The target is a PsbP C-terminal domain-containing protein from Tunicatimonas.

Target sequence: MKKIVIFLILSFTTELFSGFRSYEDKFVKVEVSEDISVSLPQSFQKMTEDQMQQKFLSARPPLAAYTSPDQVADFGVNVSNTRWQASDLPILKDFYRSSLLELYDEIDFVEEGIHTVNNAEMVYFEFTSVVKQDEDSIVPKPPVHQYTYVQYAIHKDKALVFTFSCPTRRKEQWQPTAQRIMTSVKMK

Starting minibinder sequence: MIKLKKKFKSFSKNPNNVPVYDLEEVLKLANEKVAKYIRKAIEALRAEGKLSPKVRYVFVGKDGTVFLLNEEGRIIYVGKYEEEEE

Modelled complex:
């Protein structure tokens, strides 16, 4: 009787931990637009206008933006105003690489290149970065440390920009998800 | 390397935020060496008959890379500015 109860308790706790692992997000297809789809973790939620205002400042609004339930990991799709022919992809890589170097106070590239995603060639950068707060701010704030996976595709003469980001301290947790999201992108 | 002054308080960590500036503003605000390089690049485009799409925007990267863009946001020049050593 006591041994059976102890075994059931251990079995229950093991199932709880296994259930915890079994509750890892399933990926679901999301239609970003008529022409664009991506697979996201089922738990990702479309950002509200307030969330976008808090996470994006004066930026051009995204086509779509999504966040994890704890609002730690973000995925967004943007359209750039720059114009590109399909043959310009290497020049696009050089342009956005230089842009990334300007945006951040520190940047460490984990990987970069051009790869094929579901029959579309895309420029990609995977990096960690630091942004130091404005020294003119009345309230000093700590530097922002971020992990980013960004992809660029030429679509109808414009760059589509697919961005995943989270705090650098969460990179190990989120990097496999970011990679899976980015390889799931489909465009007509 | 010579940096152009940007007017922003803070911004999202969105790679879509490209620091492209109006050509006339860059020519007024950049130091003389950078401005001279940009004017020389424009003259090279003119001499080659490549100014049908007029230069409208400029991006100068920290690494000295210079991009000139037309009104449609298409890159029509790529080059690299390097400071001369004495």
């Amino acid at each position: 009787m006591k041994k059976i109860v102890i075994f059931l308790i251990l079995s229950f706790t093991t199932e709880l931990f296994s259930g915890f692992r079994s509750y890892e997000d399933k990926f679901v297809k999301v239609e970003v637009s008529e022409d664009i789809s991506v697979s996201l973790p089922q738990s990702f939620q479309k950002m509200t206008e307030d969330q976008m205002q808090q996470k994006f400042l004066s930026a051009r609004p995204p086509l779509a933006a999504y966040t994890s339930p704890d609002q730690v990991a973000d995925f967004g799709v943007n359209v750039s105003n720059t114009r590109w022919q399909a043959s310009d992809l290497p020049i696009l890589k050089d342009f956005y690489r230089s842009s990334l170097l300007e945006l951040y106070d520190e940047i460490d590239f984990v990987e970069e290149g051009i790869h094929t995603v579901n029959n579309a060639e895309m420029v990609y950068f995977e990096f960690t970065s630091v942004v130091k707060q404005d020294e003119d701010s009345i309230v000093p704030k700590p530097p922002v440390h971020q992990y980013t996976y960004v992809q660029y595709a030429i679509h109808k003469d414009k760059a589509l920009v697919f961005t995943f980001s989270c705090p650098t301290r969460r990179k190990e947790q989120w990097q496999p998800t970011a990679q899976r999201i980015m390889t799931s992108v489909k465009m007509k | 390397m010579i940096k152009l002054k940007k007017k922003f308080k803070s911004f999202s960590k969105n790679p879509n935020n490209v620091p492209v500036y109006d050509l006339e503003e860059v020519l007024k605000l950049a130091n003389e060496k950078v401005a001279k390089y940009i004017r020389k690049a424009i003259e090279a485009l003119r001499a080659e008959g490549k100014l049908s799409p007029k230069v409208r925007y400029v991006f100068v990267g920290k690494d000295g890379t210079v991009f000139l863009l037309n009104e449609e946001g298409r890159i029509i020049y790529v080059g690299k500015y390097e400071e001369e050593e004495e």

All structures and changes in binding described here come from computational prediction, and none has been measured at the bench.

Round one tries P15L, and computed binding goes down. The binder's Pro15 sits in a loop and rests against the target's Leu100, Val150 and Thr163, where a helix meets the sheet. With leucine there, the binder cannot be placed reliably. Leucine is also hydrophobic, but it reaches farther and lacks the ring that restrains the backbone, so it probably suits this particular fit less well.

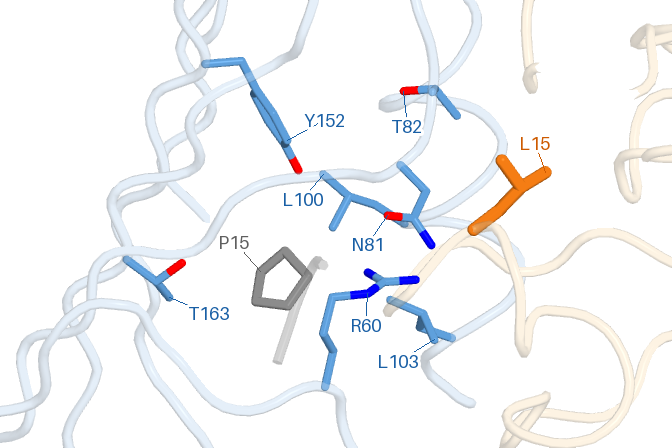
P15L, laid onto the earlier pose near the target's Leu100, Leu103, Tyr152 and Thr163, with the old side chain gray, the new one orange and target residues blue. Dashes in these pictures mark polar contacts in a single prediction; the text counts only contacts that most of the models share.

F67L, in the binder's second strand, is expected to give a weaker binder. Phe67 lies against Phe95 on the target's helix, and the leucine variant has no dependable docking position. A flat aromatic ring offers another ring a broad surface, which the smaller, branched leucine may be unable to match.

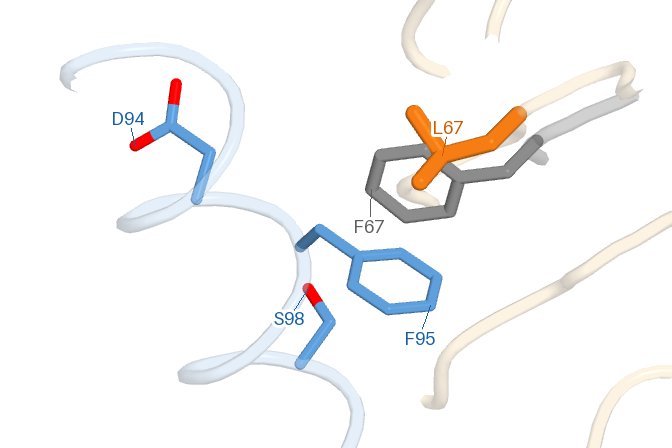
F67L, with the target's Asp94, Phe95 and Ser98.

Round three combines F11W and N14L, and the predicted effect is negative. In the incumbent, which is still the starting design, these loop residues touch the target separately: Phe11 meets Leu103 and Asn14 meets Phe56. A bulkier ring and a nonpolar side chain seem reasonable for such hydrophobic partners, yet the modelled complex becomes uncertain. Either replacement, or both, could be responsible.

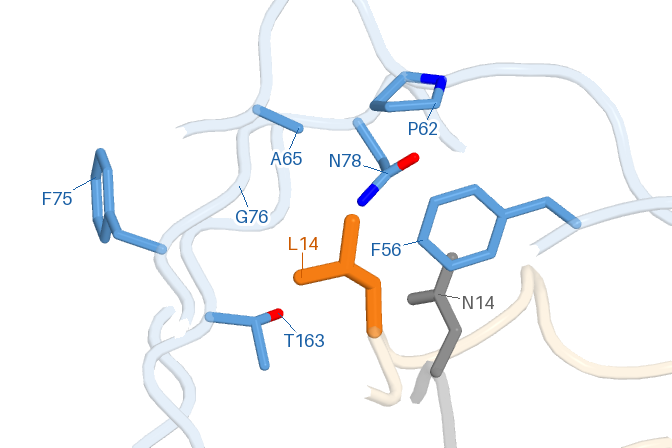
N14L, with target residues including Phe56, Pro62, Phe75 and Asn78.

K9H leaves computed binding essentially unchanged. Neither lysine nor histidine at this binder loop position keeps a consistent contact with the target, so giving up the long, charged side chain has little to disturb. The incumbent stays.

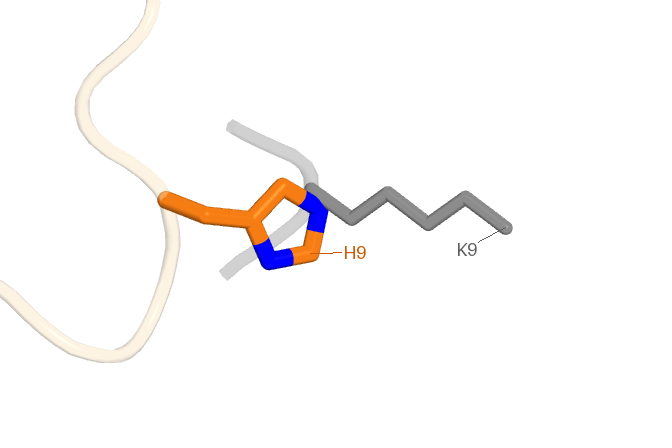
K9H, with the old binder laid onto the new pose and no target residue near enough to draw.

The next replacement, V60E, is inferior by the score. Val60, in the binder's first strand, only grazes the target's Glu102, and the glutamate variant finds no convincing pose. A new negative charge near Glu102 could be repulsive, and losing a strand-favoring valine could unsettle the binder's own fold. So faint a contact cannot decide between these explanations.

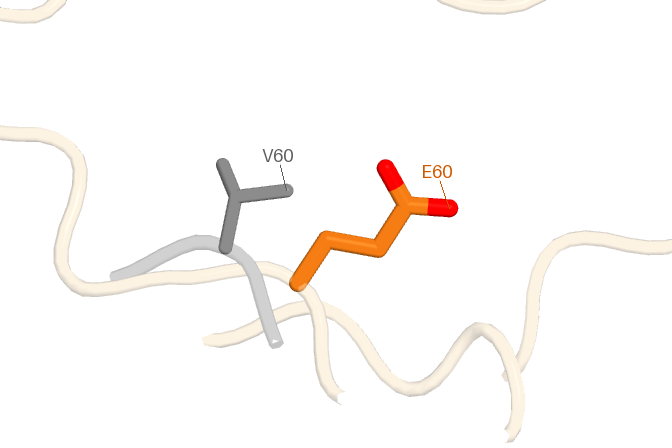
V60E, with no target residue within drawing range.

Round six reverses a charge with E72K, and the predicted effect is neutral. The binder's Glu72 brushes the target's loop residues Asn81 and Arg83, and lysine does the same. One might expect an arginine neighbor to prefer the acid, but the contact is apparently too peripheral for charge to matter. The replacement is not kept.

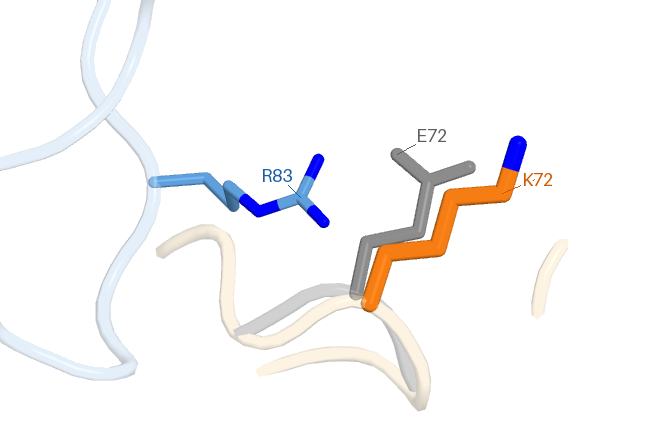
E72K, with the target's Arg83.

F11Y and P15E together come out about level with the incumbent by the score. The binder nevertheless shifts on the target. Tyr11 does not keep the contact Phe11 had with the target's Leu103. Glu15 leaves proline's site at Leu100, Val150 and Thr163 and merely skims the target's Ser58, Val79 and Ser80, as might be expected of a charge avoiding a largely nonpolar surface.

Elsewhere, the binder's Lys13 loses the target's Val131, while the binder's Asp63 gains a hydrogen bond to Ser98 and a contact with Leu101. These gains may offset the losses. Proline is therefore dispensable in this altered arrangement, but neither replacement is carried forward.

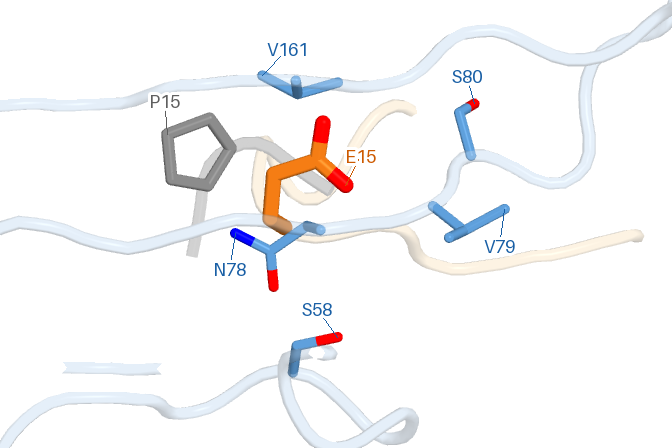
P15E, with the old binder laid onto the new pose, beside the target's Ser58, Asn78, Val79 and Ser80.

With P15S alone, computed binding falls. Proline's contacts with the target's Leu100, Val150 and Thr163 give way to an ill-defined complex. Serine is small, polar and more flexible, and since the larger leucine also fares worse, the original pose seems to depend on proline's compact shape or its rigidity. The glutamate variant holds level with a different pose and a second replacement.

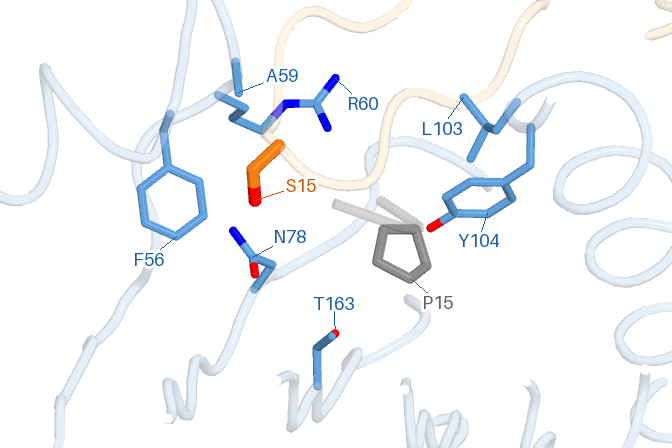
P15S, laid onto the earlier pose, with target residues including Phe56, Asn78, Leu103 and Thr163.

Round nine makes V18A, which is expected to be a weaker binder. From the binder's loop, Val18 nestles against Phe95 and Tyr96 of the target's helix. Alanine removes both branches of that side chain, and the prediction no longer settles on a binding mode. The aromatic pair probably needs more nonpolar bulk than a single methyl group supplies.

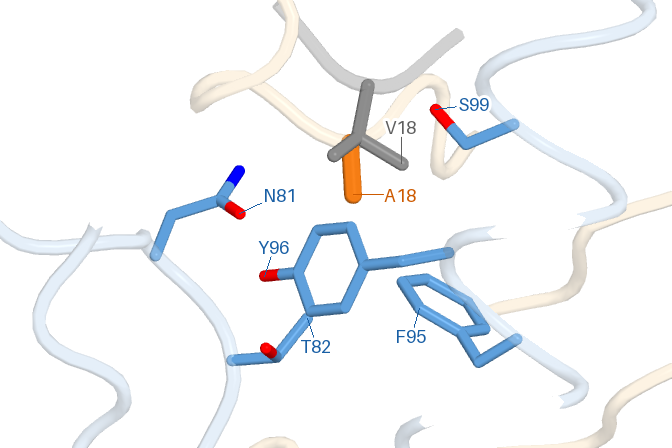
V18A, with target residues including Phe95, Tyr96 and Ser99.

For R74N, the predicted effect is negative. The binder's Arg74 lies against the target's Arg83, right beside a backbone-to-backbone hydrogen bond between the binder's Gly73 and that same residue. With asparagine, the binder's placement becomes doubtful. Despite their like charges, arginines can touch through their long stems or flat ends, and the short amide may lack the necessary reach.

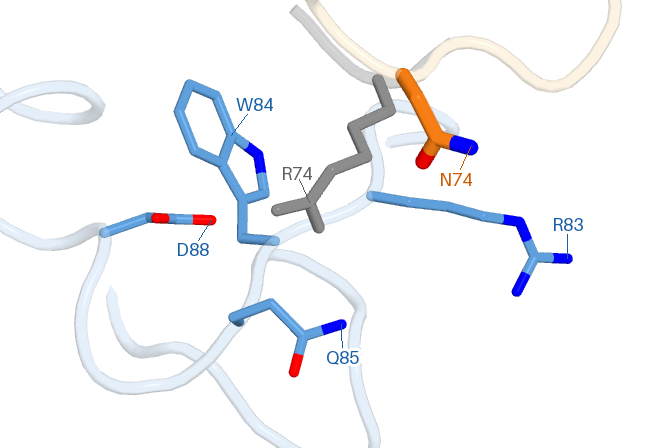
R74N, with the target's Arg83, Trp84, Gln85 and Asp88.

K6L makes the design inferior by the score. Lys6, in a binder loop, has no persistent target contact, yet the leucine variant cannot be docked with confidence. The contacts do not explain this result.

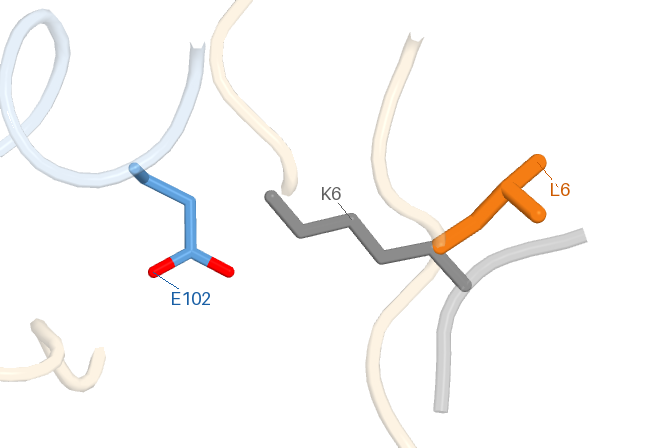
K6L, with the target's Glu102.

Round twelve tries I75V, and computed binding goes up. The binder's Ile75 sits in a loop against the target's Trp84 and Phe95. Valine keeps both partners, and Leu69 in the binder's second strand now reaches Phe95 as well. Removing a methyl group while keeping the branched, nonpolar shape may let the neighboring side chains close in around the target's ring. This variant becomes the incumbent.

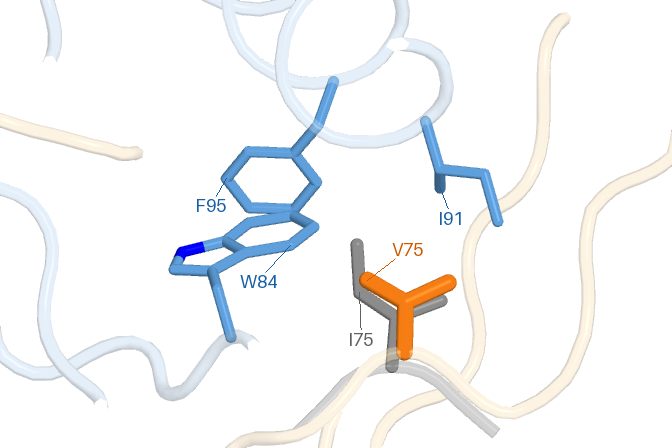
I75V, with the target's Trp84, Ile91 and Phe95.

Made on that background, D63N has no appreciable predicted effect. The binder's loop residue Asp63 lightly touches the target's Ser98. Asparagine lightly touches both Ser98 and Leu101, and the binder's Lys62 gains a backbone hydrogen bond to Glu102. The amide is similar in size to the acid and can still form hydrogen bonds, so the charge seems unimportant here. The incumbent retains aspartate.

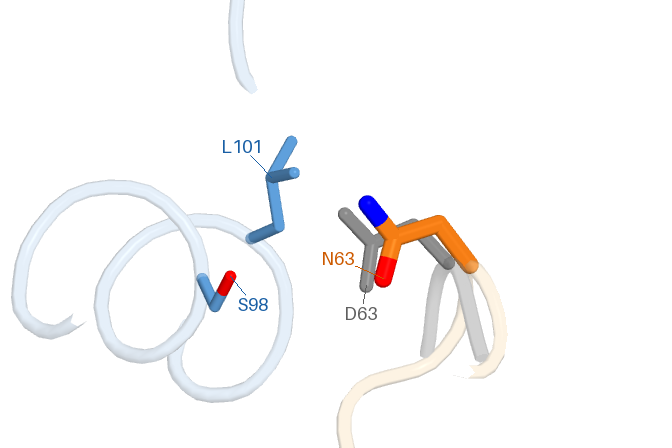
D63N, with the target's Ser98 and Leu101.

N16A is expected to give a much stronger binder. In the incumbent, the binder's Asn16 contacts Asn78 and Val161 on the target's strands. Alanine preserves both contacts and adds a backbone hydrogen bond to the target's Ser80. Farther away, the binder's Arg74 trades a contact with Gln85 for one with Arg83. The likely reading is that a small side chain lets the loop approach more closely and avoids burying a polar amide beside a valine. N16A joins I75V in the incumbent.

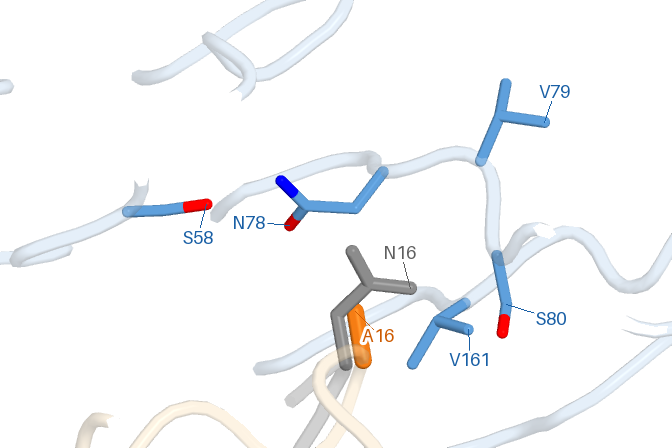
N16A, with the target's Ser58, Asn78, Val79, Ser80 and Val161.

Round fifteen pairs F59L with T65Y, and the result is superior by the score. Phe59, in the binder's first strand, spans the target's Phe95, Ser98, Ser99 and Glu102. Leucine keeps all of these but Glu102. In the second strand, Tyr65 only grazes the target's Ser98, as threonine did.

Around them, the binder's Pro19 gains the target's Leu103, and the binder's Asp63 gains a hydrogen bond to Ser98 and a contact with Leu101, while the binder's Val20 loses Phe95. This suggests that the binder settles a little differently along the helix, though the credit cannot be assigned to either replacement alone. Both are kept.

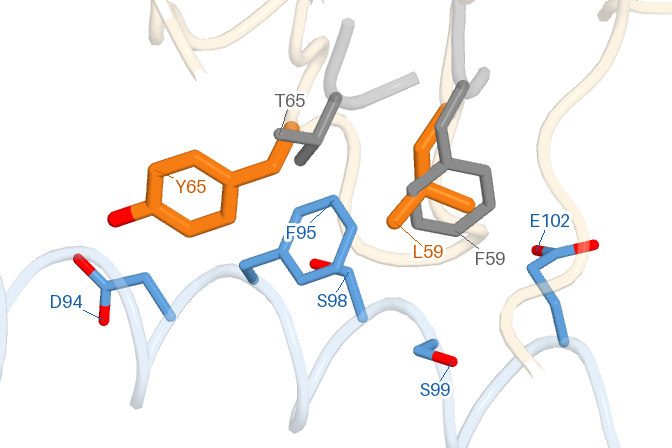
F59L and T65Y, with the target's Asp94, Phe95, Ser98, Ser99 and Glu102.

The best design overall carries N16A, F59L, T65Y and I75V. It has a confidently modelled interface and is predicted to bind far better than the starting design.

Final sequence: MIKLKKKFKSFSKNPANVPVYDLEEVLKLANEKVAKYIRKAIEALRAEGKLSPKVRYVLVGKDGYVFLLNEEGRVIYVGKYEEEEE

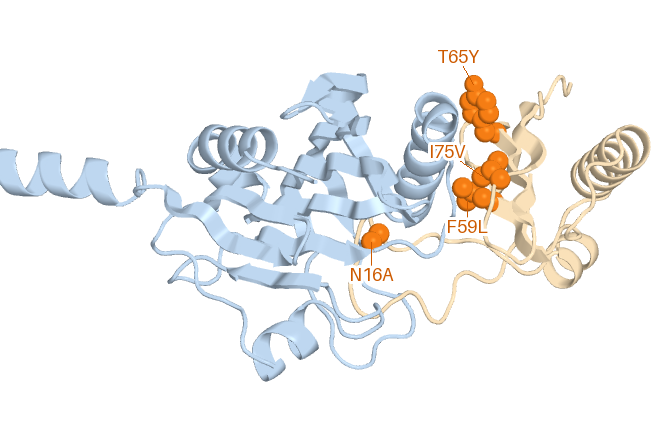
The whole final complex, with the target pale blue, the binder pale orange and the side chains that differ from the start as orange spheres.

The predictions favor a binder that surrounds the target's Phe95 with well-fitted nonpolar side chains. That means an aromatic ring at binder position 67, valine rather than alanine at 18, and valine rather than isoleucine at 75, where it also meets Trp84. Leu69 and Leu59 complete the cluster, the latter tested only together with Tyr65. Against the target's sheet, the predictions favor proline at binder position 15, beside Leu100, Val150 and Thr163, and a small alanine at 16, beside Asn78 and Val161.

Polar contacts line the edges of the final model. The binder's Gly73 pairs its backbone with the target's Arg83, next to a long arginine at binder position 74. The binder's Lys62 and Asp63 hydrogen-bond to the helix, and its Lys13 to the backbone of the target's Leu103. The binder's Lys9 forms a salt bridge with the target's Asp105, although histidine is tolerated there in the starting design.

The predictions disfavor leucine or serine at binder position 15, smaller side chains at 18, 67 and 74, glutamate at 60, leucine at 6, and tryptophan at 11 combined with leucine at 14. Charge at 63 and 72 appears to matter little. Overall, the computed gains come with closer fit at existing contacts, and extra hydrophobicity alone is no guarantee of one.